Biochemist: The target is a putative ADA regulatory protein from Lactobacillales: MSNHVWVTEIDYVLNQHYAENITLDELAARVHGSKSHLRHVYKAQTGITPQQKLVTIRLSHAEHQLTNSSHSVAQIGRAVGIPNTAYFIKLFKKHYGVSPLQYRLAN

The starting binder is a nanobody, numbered sequentially rather than by an antibody scheme: QVQLAESGGGLVQPGGSLRLSCSASGGLSRIALVGWYRQAPGKQRELVASIFLIGDDDTNYADSVKGRFTISRDNVEKRVYLEMNNLKPEDTAVYYCNALRGNGNYWGQGTQVTVSS

Co-folded model of the target and the binder:
């Protein structure tokens, strides 16, 4: 009961606030638990940490902006909450197989 | 939409080994996480092992399978494997592959693993 509710609450917060600097303290406060317990429960139920889930959400939004806006790669990274442009490009390329700019040009 | 196909299930004696394979239509591109779940009769479905594919492949295992099961990916064959060693009767279950792609979770049809005592 509590573990399933925690995952749902965490997923909701991550999806609603993905562009913000979401802390484990804020997530833990929402489910009335400790940071280590929250991370453990979330990973046991889903197979990843809340931070890893956040990366997937941010990259999905970045992909959308690349195909539906004219914002620069740096602007998109900042807008989705990954402000280090080099790191953003590395993660995007690992996940999508091409750089953000190449992704835009092909799509 | 991604379609998942599991293979490698079957009947094995205690102490034996099996390798499960999960493939996704279109390969592993855009898949963030692959997990193996299992469900035994009368029990809730539980996560057995998972591999996070963004960055360095980060793996996770249920305590009941640590040291016996290994999850890995093959970038050439574009598959995720679950190597199951030293199988026990309590490992008997239907094993399902799950993939996280975008915001969606996709499930395979499942493959039966039976460890006959």
């Amino acid at each position: 009961m509590s573990n399933h509710v925690w995952v749902t609450e965490i997923d909701y917060v991550l999806n609603q606030h993905y562009a913000e600097n979401i802390t484990l303290d804020e997530l833990a406060a929402r489910v009335h638990g400790s940071k280590s317990h929250l991370r453990h429960v979330y990973k046991a139920q889903t197979g990843i940490t809340p931070q890893q889930k956040l990366v997937t959400i941010r990259l999905s939004h970045a992909e959308h902006q690349l195909t539906n806006s004219s914002h620069s790669v740096a602007q998109i990274g900042r807008a989705v909450g990954i402000p280090n442009t080099a790191y953003f490009i590395k993660l995007f390329k690992k996940h999508y197989g091409v750089s953000p700019l190449q992704y835009r040009l092909a799509n | 939409q991604v379609q998942l196909a599991e293979s490698g299930g079957g009947l094995v004696q205690p102490g034996g080994s099996l390798r499960l394979s999960c493939s996704a239509s279109g390969g592993l591109s855009r898949i963030a996480l692959v997990g193996w779940y299992r469900q035994a009769p009368g029990k809730q479905r539980e996560l057995v092992a998972s591999i996070f594919l963004i960055g360095d492949d980060d793996t996770n295992y249920a305590d009941s399978v640590k040291g016996r099961f290994t999850i890995s990916r093959d970038n050439v064959e574009k598959r995720v494997y679950l190597e199951m060693n030293n199988l026990k009767p309590e490992d008997t279950a239907v094993y399902y592959c799950n993939a996280l792609r975008g915001n969606g979770n996709y499930w395979g049809q499942g493959t039966q693993v039976t460890v006959s005592s």

Structural biologist: All structures and effects on binding here are computed predictions, not measurements.

Biochemist: The first round is Ser29→Asn in the binder's CDR1, where serine only grazes target His95 and Tyr96. Does it do anything to binding?

Structural biologist: Not really, it's predicted to be neutral. Asparagine brushes the same pair and target Gly97, apparently too lightly to matter. The starting design remains the baseline.

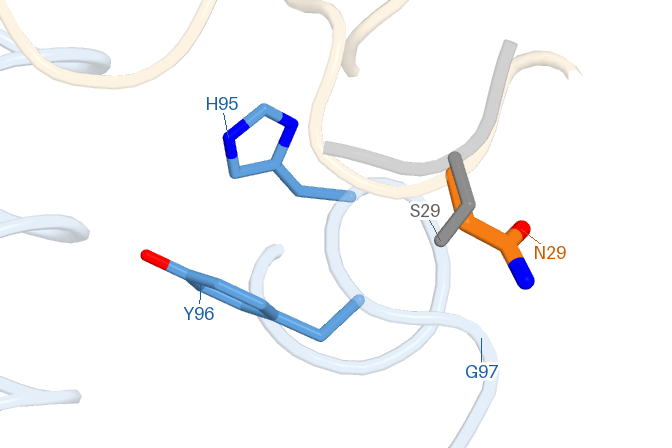
Ser29→Asn near target His95, Tyr96 and Gly97, with the old side chain gray, the new one orange and target residues blue. Throughout, dashed lines are the polar contacts of just the one model drawn; the discussion ignores those that don't recur across predictions.

Biochemist: Leu100 in CDR3 lightly touches target Ile48, Lys53 and Thr56. Does the binder attach better after Leu100→Asn?

Structural biologist: No, it's predicted to attach less well, so leucine stays. No reliable binding arrangement emerges, leaving the new contacts unknown. The site may need a nonpolar side chain.

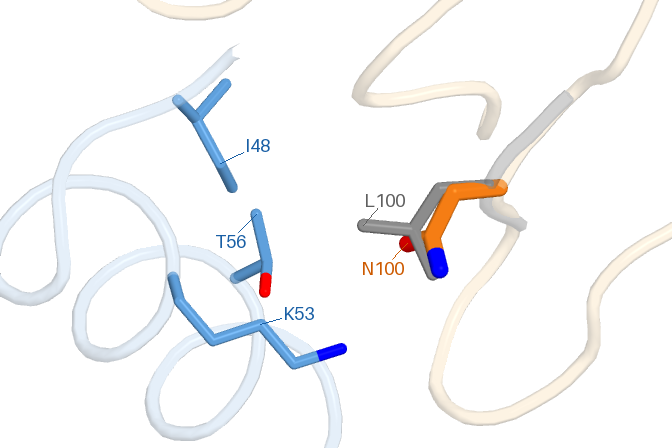
Leu100→Asn beside target Ile48, Lys53 and Thr56.

Biochemist: Arg30 in CDR1 lies against target Tyr96 and Tyr103, hydrogen-bonds to the latter, and shares a backbone hydrogen bond with target His95. Will the target be bound less tightly after Arg30→Gly?

Structural biologist: No, more tightly in the prediction, and this becomes the baseline. The backbone bond survives without the tyrosine contacts, and binder Leu100 replaces binder Phe52 against target Thr56. Shedding the side chain may let the binder settle more favorably.

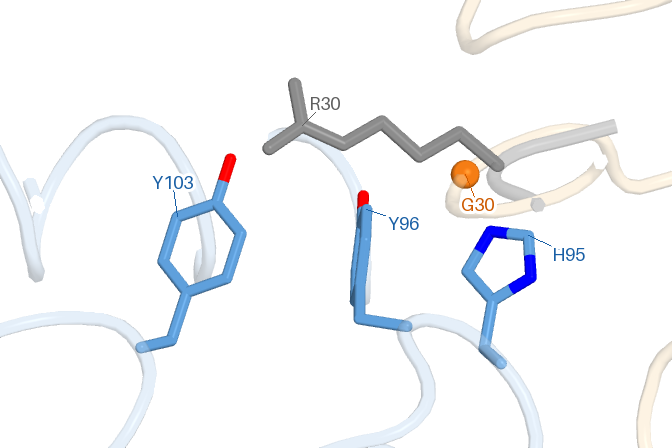
Arg30→Gly with target His95, Tyr96 and Tyr103.

Biochemist: Ala32 in CDR1 rests on target Thr56. Does Ala32→Pro affect binding?

Structural biologist: Yes, it greatly weakens predicted binding. Proline contacts target Thr56 and His95, but binder Phe52 replaces Leu100 on that threonine, and binder Asn103 loses its hydrogen bond to target Asn15. The rigid ring probably shifts how the loops sit. Alanine stays.

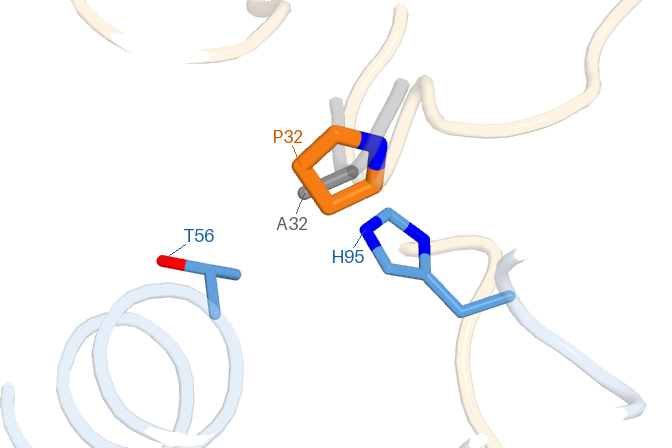
Ala32→Pro beside target Thr56 and His95.

Biochemist: Gly102 in CDR3 skims target Lys53, Thr56 and Ser60. Is attachment better with Gly102→Thr?

Structural biologist: No, it's predicted to be far poorer. Threonine presses on target Ser60, while binder Leu100 and Asn103 lose their contacts with target Thr56 and Asn15. A branched side chain may push CDR3 out of position. Glycine stays.

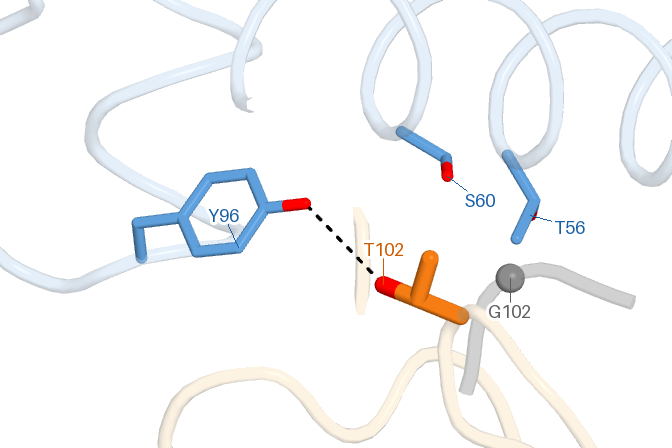
Gly102→Thr with target Thr56, Ser60 and Tyr96.

Biochemist: In this baseline, binder Ser29 hydrogen-bonds to the backbone of target Tyr96. Does Ser29→Asp loosen the hold?

Structural biologist: No, the modelled hold is about equally tight, so the baseline stands. Aspartate trades the hydrogen bond for packing against that tyrosine, perhaps an even exchange.

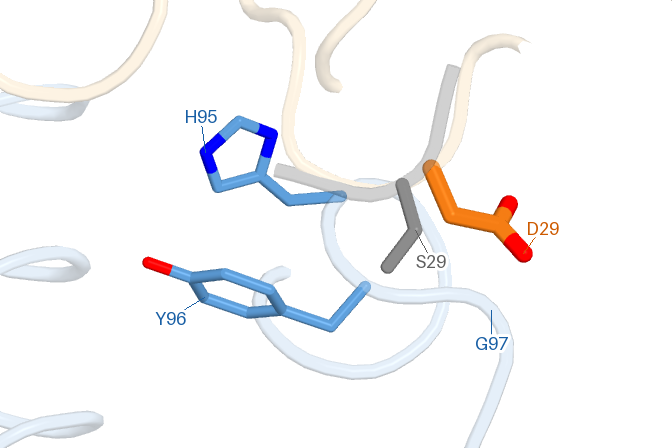
Ser29→Asp near target His95, Tyr96 and Gly97.

Biochemist: Ile54 in CDR2 nestles among target Val55, Leu59, Leu91 and His95. Does Ile54→Phe make a difference?

Structural biologist: Yes, it weakens predicted binding and is dropped. Phenylalanine keeps target Leu59 and His95, adding target Thr56 and a hydrogen bond from its backbone to the histidine, but loses target Val55 and Leu91. This largely hydrophobic patch seems to fit a branched chain better than a flat ring.

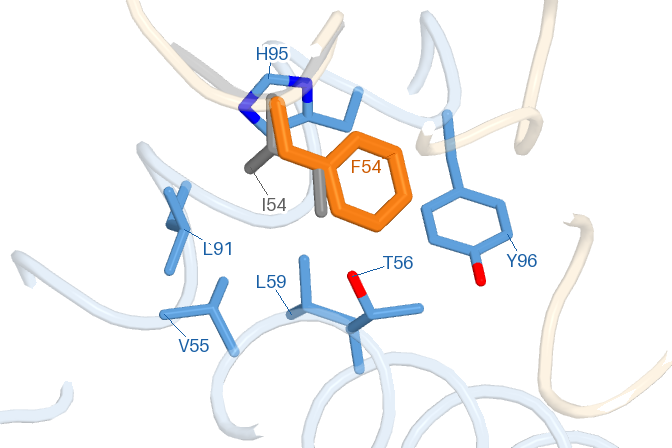
Ile54→Phe among target Val55, Thr56, Leu59, Leu91 and His95.

Biochemist: This round applies Ser29→Asn to the binder carrying Gly30, where serine bonds to the backbone of target Tyr96. Does it attach better?

Structural biologist: Yes, it's predicted to attach better, and Asn29 joins the baseline. It packs against target Tyr96, as aspartate does, so its advantage may lie in being uncharged. The same edit is neutral beside Arg30, which shows how a neighbor can change an edit's value.

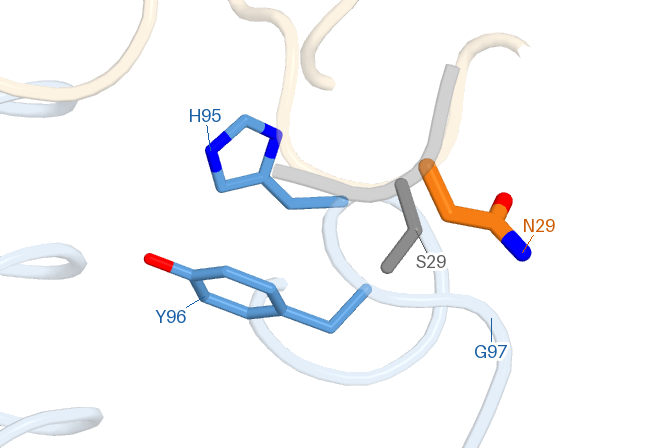
Ser29→Asn beside target His95, Tyr96 and Gly97.

Biochemist: Binder Ala32 still sits against target Thr56. Is the target held less tightly with Ala32→Pro on this baseline?

Structural biologist: Yes, far less tightly by prediction, so alanine remains. Proline again adds target His95, and the backbone of binder Gly55 bonds to target Lys94, but the same CDR3 contacts with target Thr56 and Asn15 disappear. Binder Asn29 apparently cannot offset proline's constraint.

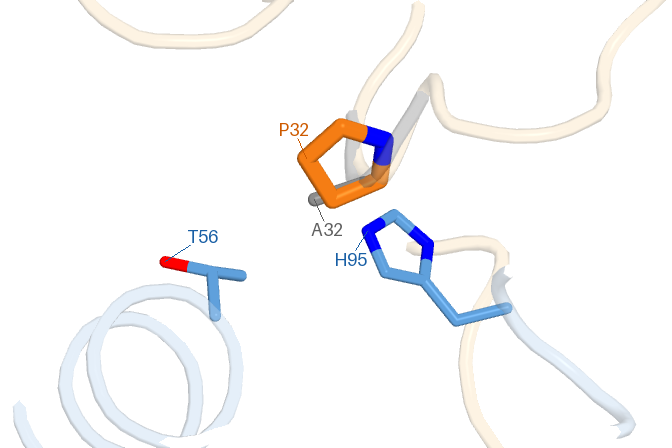
Ala32→Pro with target Thr56 and His95.

Biochemist: Binder Asn29 leans on target Tyr96. Does Asn29→Arg change binding?

Structural biologist: Yes, computed binding weakens, and asparagine stays. Arginine reaches target Gly97 as well as Tyr96, but binder Leu100 comes off target Thr56. Fitting the longer chain may disturb packing elsewhere.

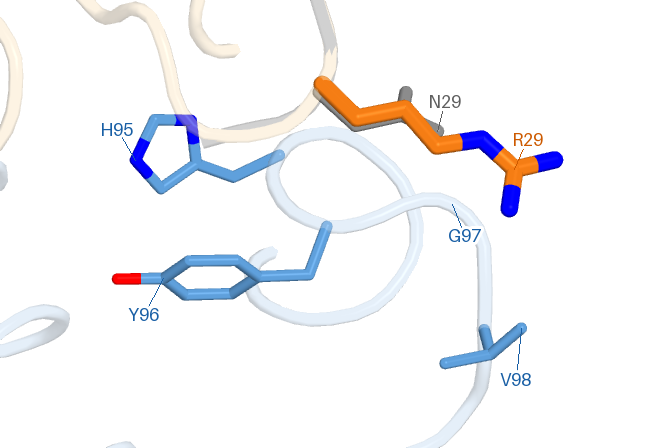
Asn29→Arg near target His95, Tyr96, Gly97 and Val98.

Biochemist: At that same contact with target Tyr96, does Asn29→Met improve attachment?

Structural biologist: No, predicted attachment is much worse, and the edit is discarded. Methionine also covers target Tyr96 and Gly97, while binder Ile54 loses target Leu91 and binder Leu100 loses target Thr56. Since both a charged and an uncharged long chain fare poorly, length is a plausible cause.

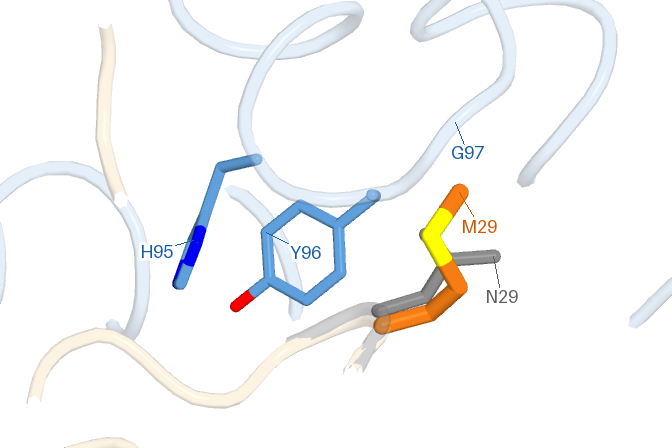
Asn29→Met near target His95, Tyr96 and Gly97.

Biochemist: Leu33 in CDR1 packs against target Ile48. Will binding be looser after Leu33→Ala?

Structural biologist: No, it's predicted to be far tighter, making this the baseline. Alanine hardly reaches target Ile48, while binder Ser50 now rests against target Gly47. Leucine may have been propping the surfaces apart, though that small contact change doesn't fully explain so large a gain.

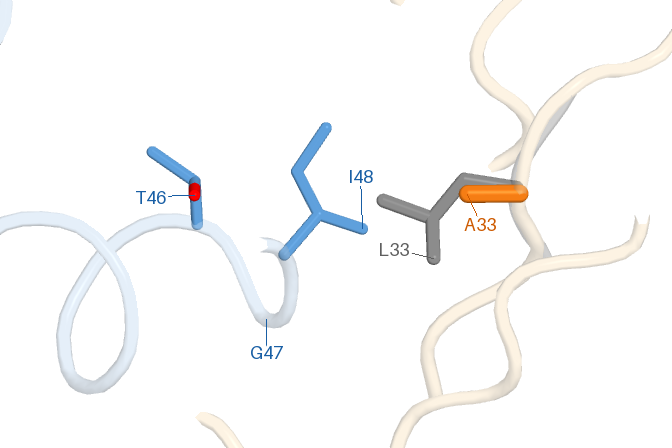
Leu33→Ala beside target Thr46, Gly47 and Ile48.

Biochemist: Binder Leu100 sits on target Thr56. Does Leu100→Tyr have any effect?

Structural biologist: Yes, it sharply weakens predicted binding, so leucine is kept. Tyrosine retains that contact and adds target Lys53, so the contacts alone don't explain it. Taken with the asparagine result, it suggests a preference for a moderately sized, nonpolar chain.

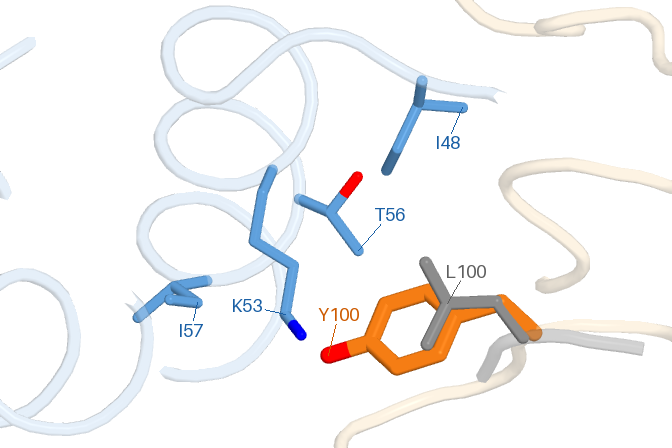
Leu100→Tyr with target Ile48, Lys53, Thr56 and Ile57.

Biochemist: Ser50 in CDR2 touches target Gly47 and hydrogen-bonds to its backbone. Does the binder attach better with Ser50→Ala?

Structural biologist: No, about as before in the prediction, so serine stays. Alanine keeps the packing without the bond. Binder Leu47 now meets target Gly47, and binder Asn60 bonds to the backbone of target Lys43, which may compensate.

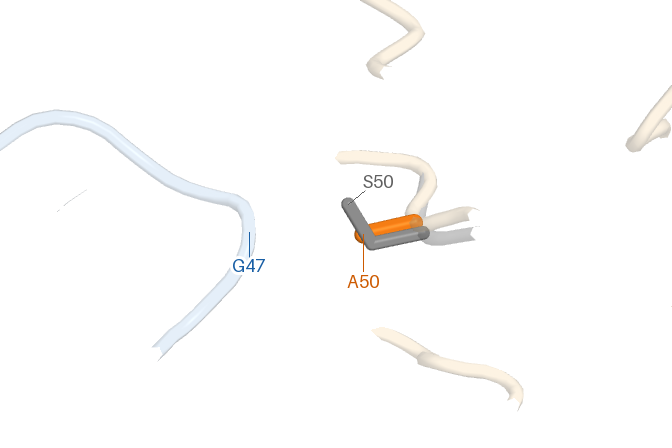
Ser50→Ala beside target Gly47.

Biochemist: Phe52 in CDR2 lies across target Ile48 and Gln52. Is the target bound less tightly after Phe52→His?

Structural biologist: Yes, much less tightly as modelled, so phenylalanine remains. Histidine keeps both contacts and hydrogen-bonds to the glutamine. Binder Gly55 also bonds to target Lys94, but binder Ile54 loses target Leu59. The new polar bonds probably cannot repay poorer hydrophobic burial.

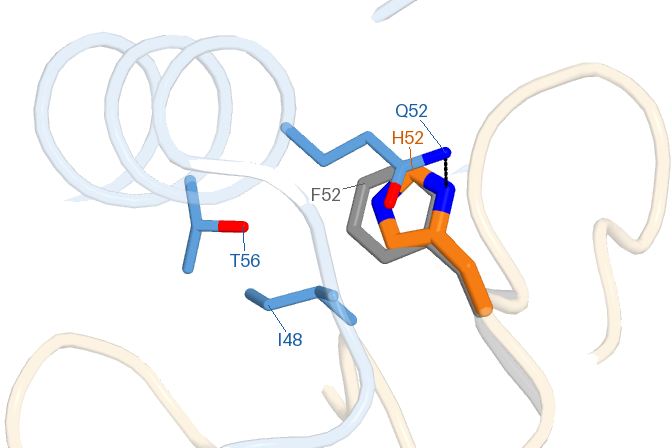
Phe52→His with target Ile48, Gln52 and Thr56.

Biochemist: Asp56 in CDR2 has no lasting contact with the target. Does Asp56→Gly do anything?

Structural biologist: Not really, the computed effect is neutral, and the baseline is unchanged. Glycine forms no stable contact either, so this position probably contributes little to the interface.

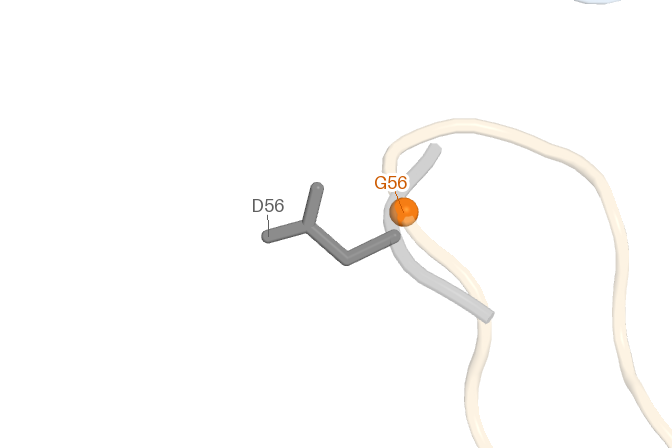
Asp56→Gly, with no target residue near enough to draw.

Biochemist: Next door, binder Gly55 just brushes target Lys94. Is attachment better after Gly55→Ser?

Structural biologist: No, it's expected to be much the same, so glycine stays. Serine also only grazes the lysine, while binder Ile54 picks up target Thr56. There seems to be room for a small side chain, but little reward.

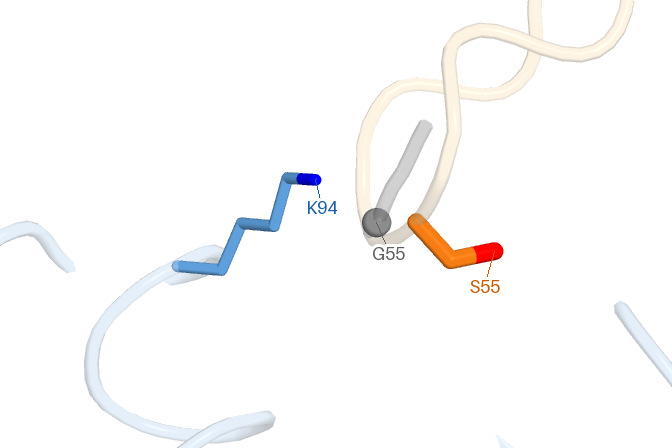
Gly55→Ser near target Lys94.

Biochemist: Binder Gly30 makes its backbone hydrogen bond with target His95. Does Gly30→Lys loosen binding?

Structural biologist: Yes, predicted binding is looser, and glycine is retained. Lysine keeps the bond and lies against target Tyr96, which binder Asn29 loses. Binder Leu47 and Phe52 gain target Gly47 and Thr56, respectively. As with arginine, a long chain here may alter how the binder sits.

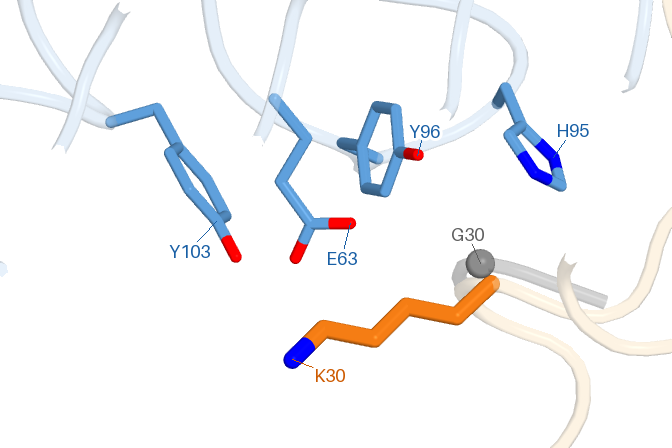
Gly30→Lys with target Glu63, His95, Tyr96 and Tyr103.

Biochemist: And Gly30→Tyr, at that same backbone link to target His95? Does the binder attach better?

Structural biologist: No, far less well according to the prediction, so glycine stays. Tyrosine preserves the bond and contacts target Tyr96, but binder Phe52 replaces Leu100 on target Thr56, echoing the arrangement with Arg30. Bulk seems the shared problem for arginine, lysine and tyrosine.

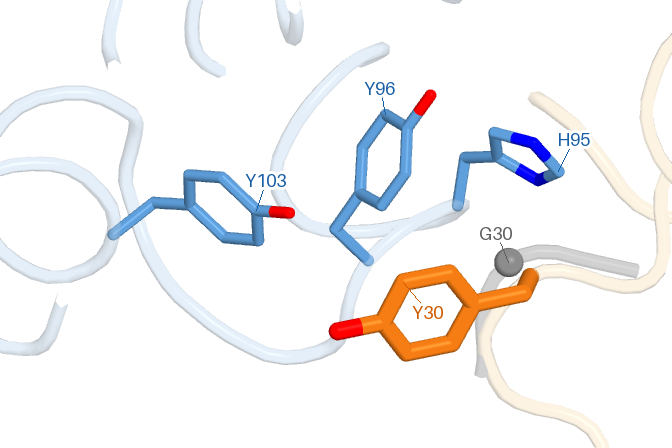
Gly30→Tyr with target His95, Tyr96 and Tyr103.

Biochemist: Which design comes out best overall?

Structural biologist: The one carrying Ser29→Asn + Arg30→Gly + Leu33→Ala, all in CDR1. It's predicted to bind far better than the start, with a confidently modelled interface.

Its sequence is: QVQLAESGGGLVQPGGSLRLSCSASGGLNGIAAVGWYRQAPGKQRELVASIFLIGDDDTNYADSVKGRFTISRDNVEKRVYLEMNNLKPEDTAVYYCNALRGNGNYWGQGTQVTVSS

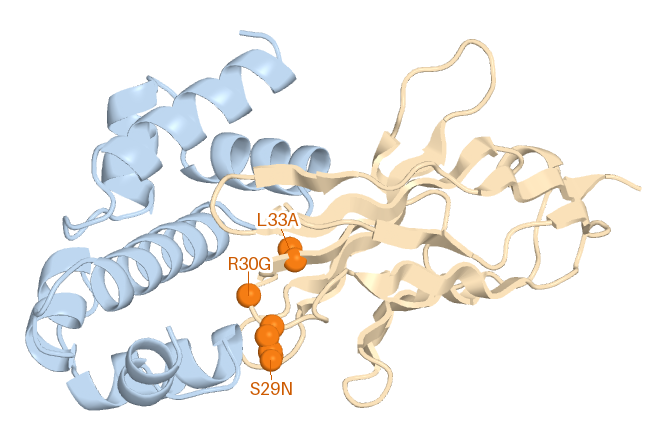
The whole final complex, with the target pale blue, the binder pale orange and side chains that differ from the start as orange spheres.

Biochemist: So what does this target want from a binder?

Structural biologist: The predictions favor a compact CDR1. That means binder Asn29 against target Tyr96, glycine at position 30 with its backbone bonded to target His95, and alanines at 32 and 33 beside target Thr56 and Ile48.

They also favor hydrophobic side chains of the fitting shape: binder Phe52 on target Ile48 and Gln52, binder Ile54 among target Val55, Leu59, Leu91 and His95, and binder Leu100 on target Thr56.

Polar contacts accompany these. Binder Tyr37, Asp58 and Asn103 hydrogen-bond to the target's Gln45 backbone, Gln52 and Asn15, respectively, and binder Arg101 forms a salt bridge with target Glu63, though no edit tests those positions directly. Binder positions 50, 55 and 56 tolerate the small replacements tried.

In the binder, the predictions disfavor long chains at 29, bulk at 30 and 33, proline at 32, histidine at 52, phenylalanine at 54, asparagine or tyrosine at 100, and threonine at 102. An added contact often comes with a lost one elsewhere, so the favored design trims CDR1 while preserving the packing of CDR2 and CDR3.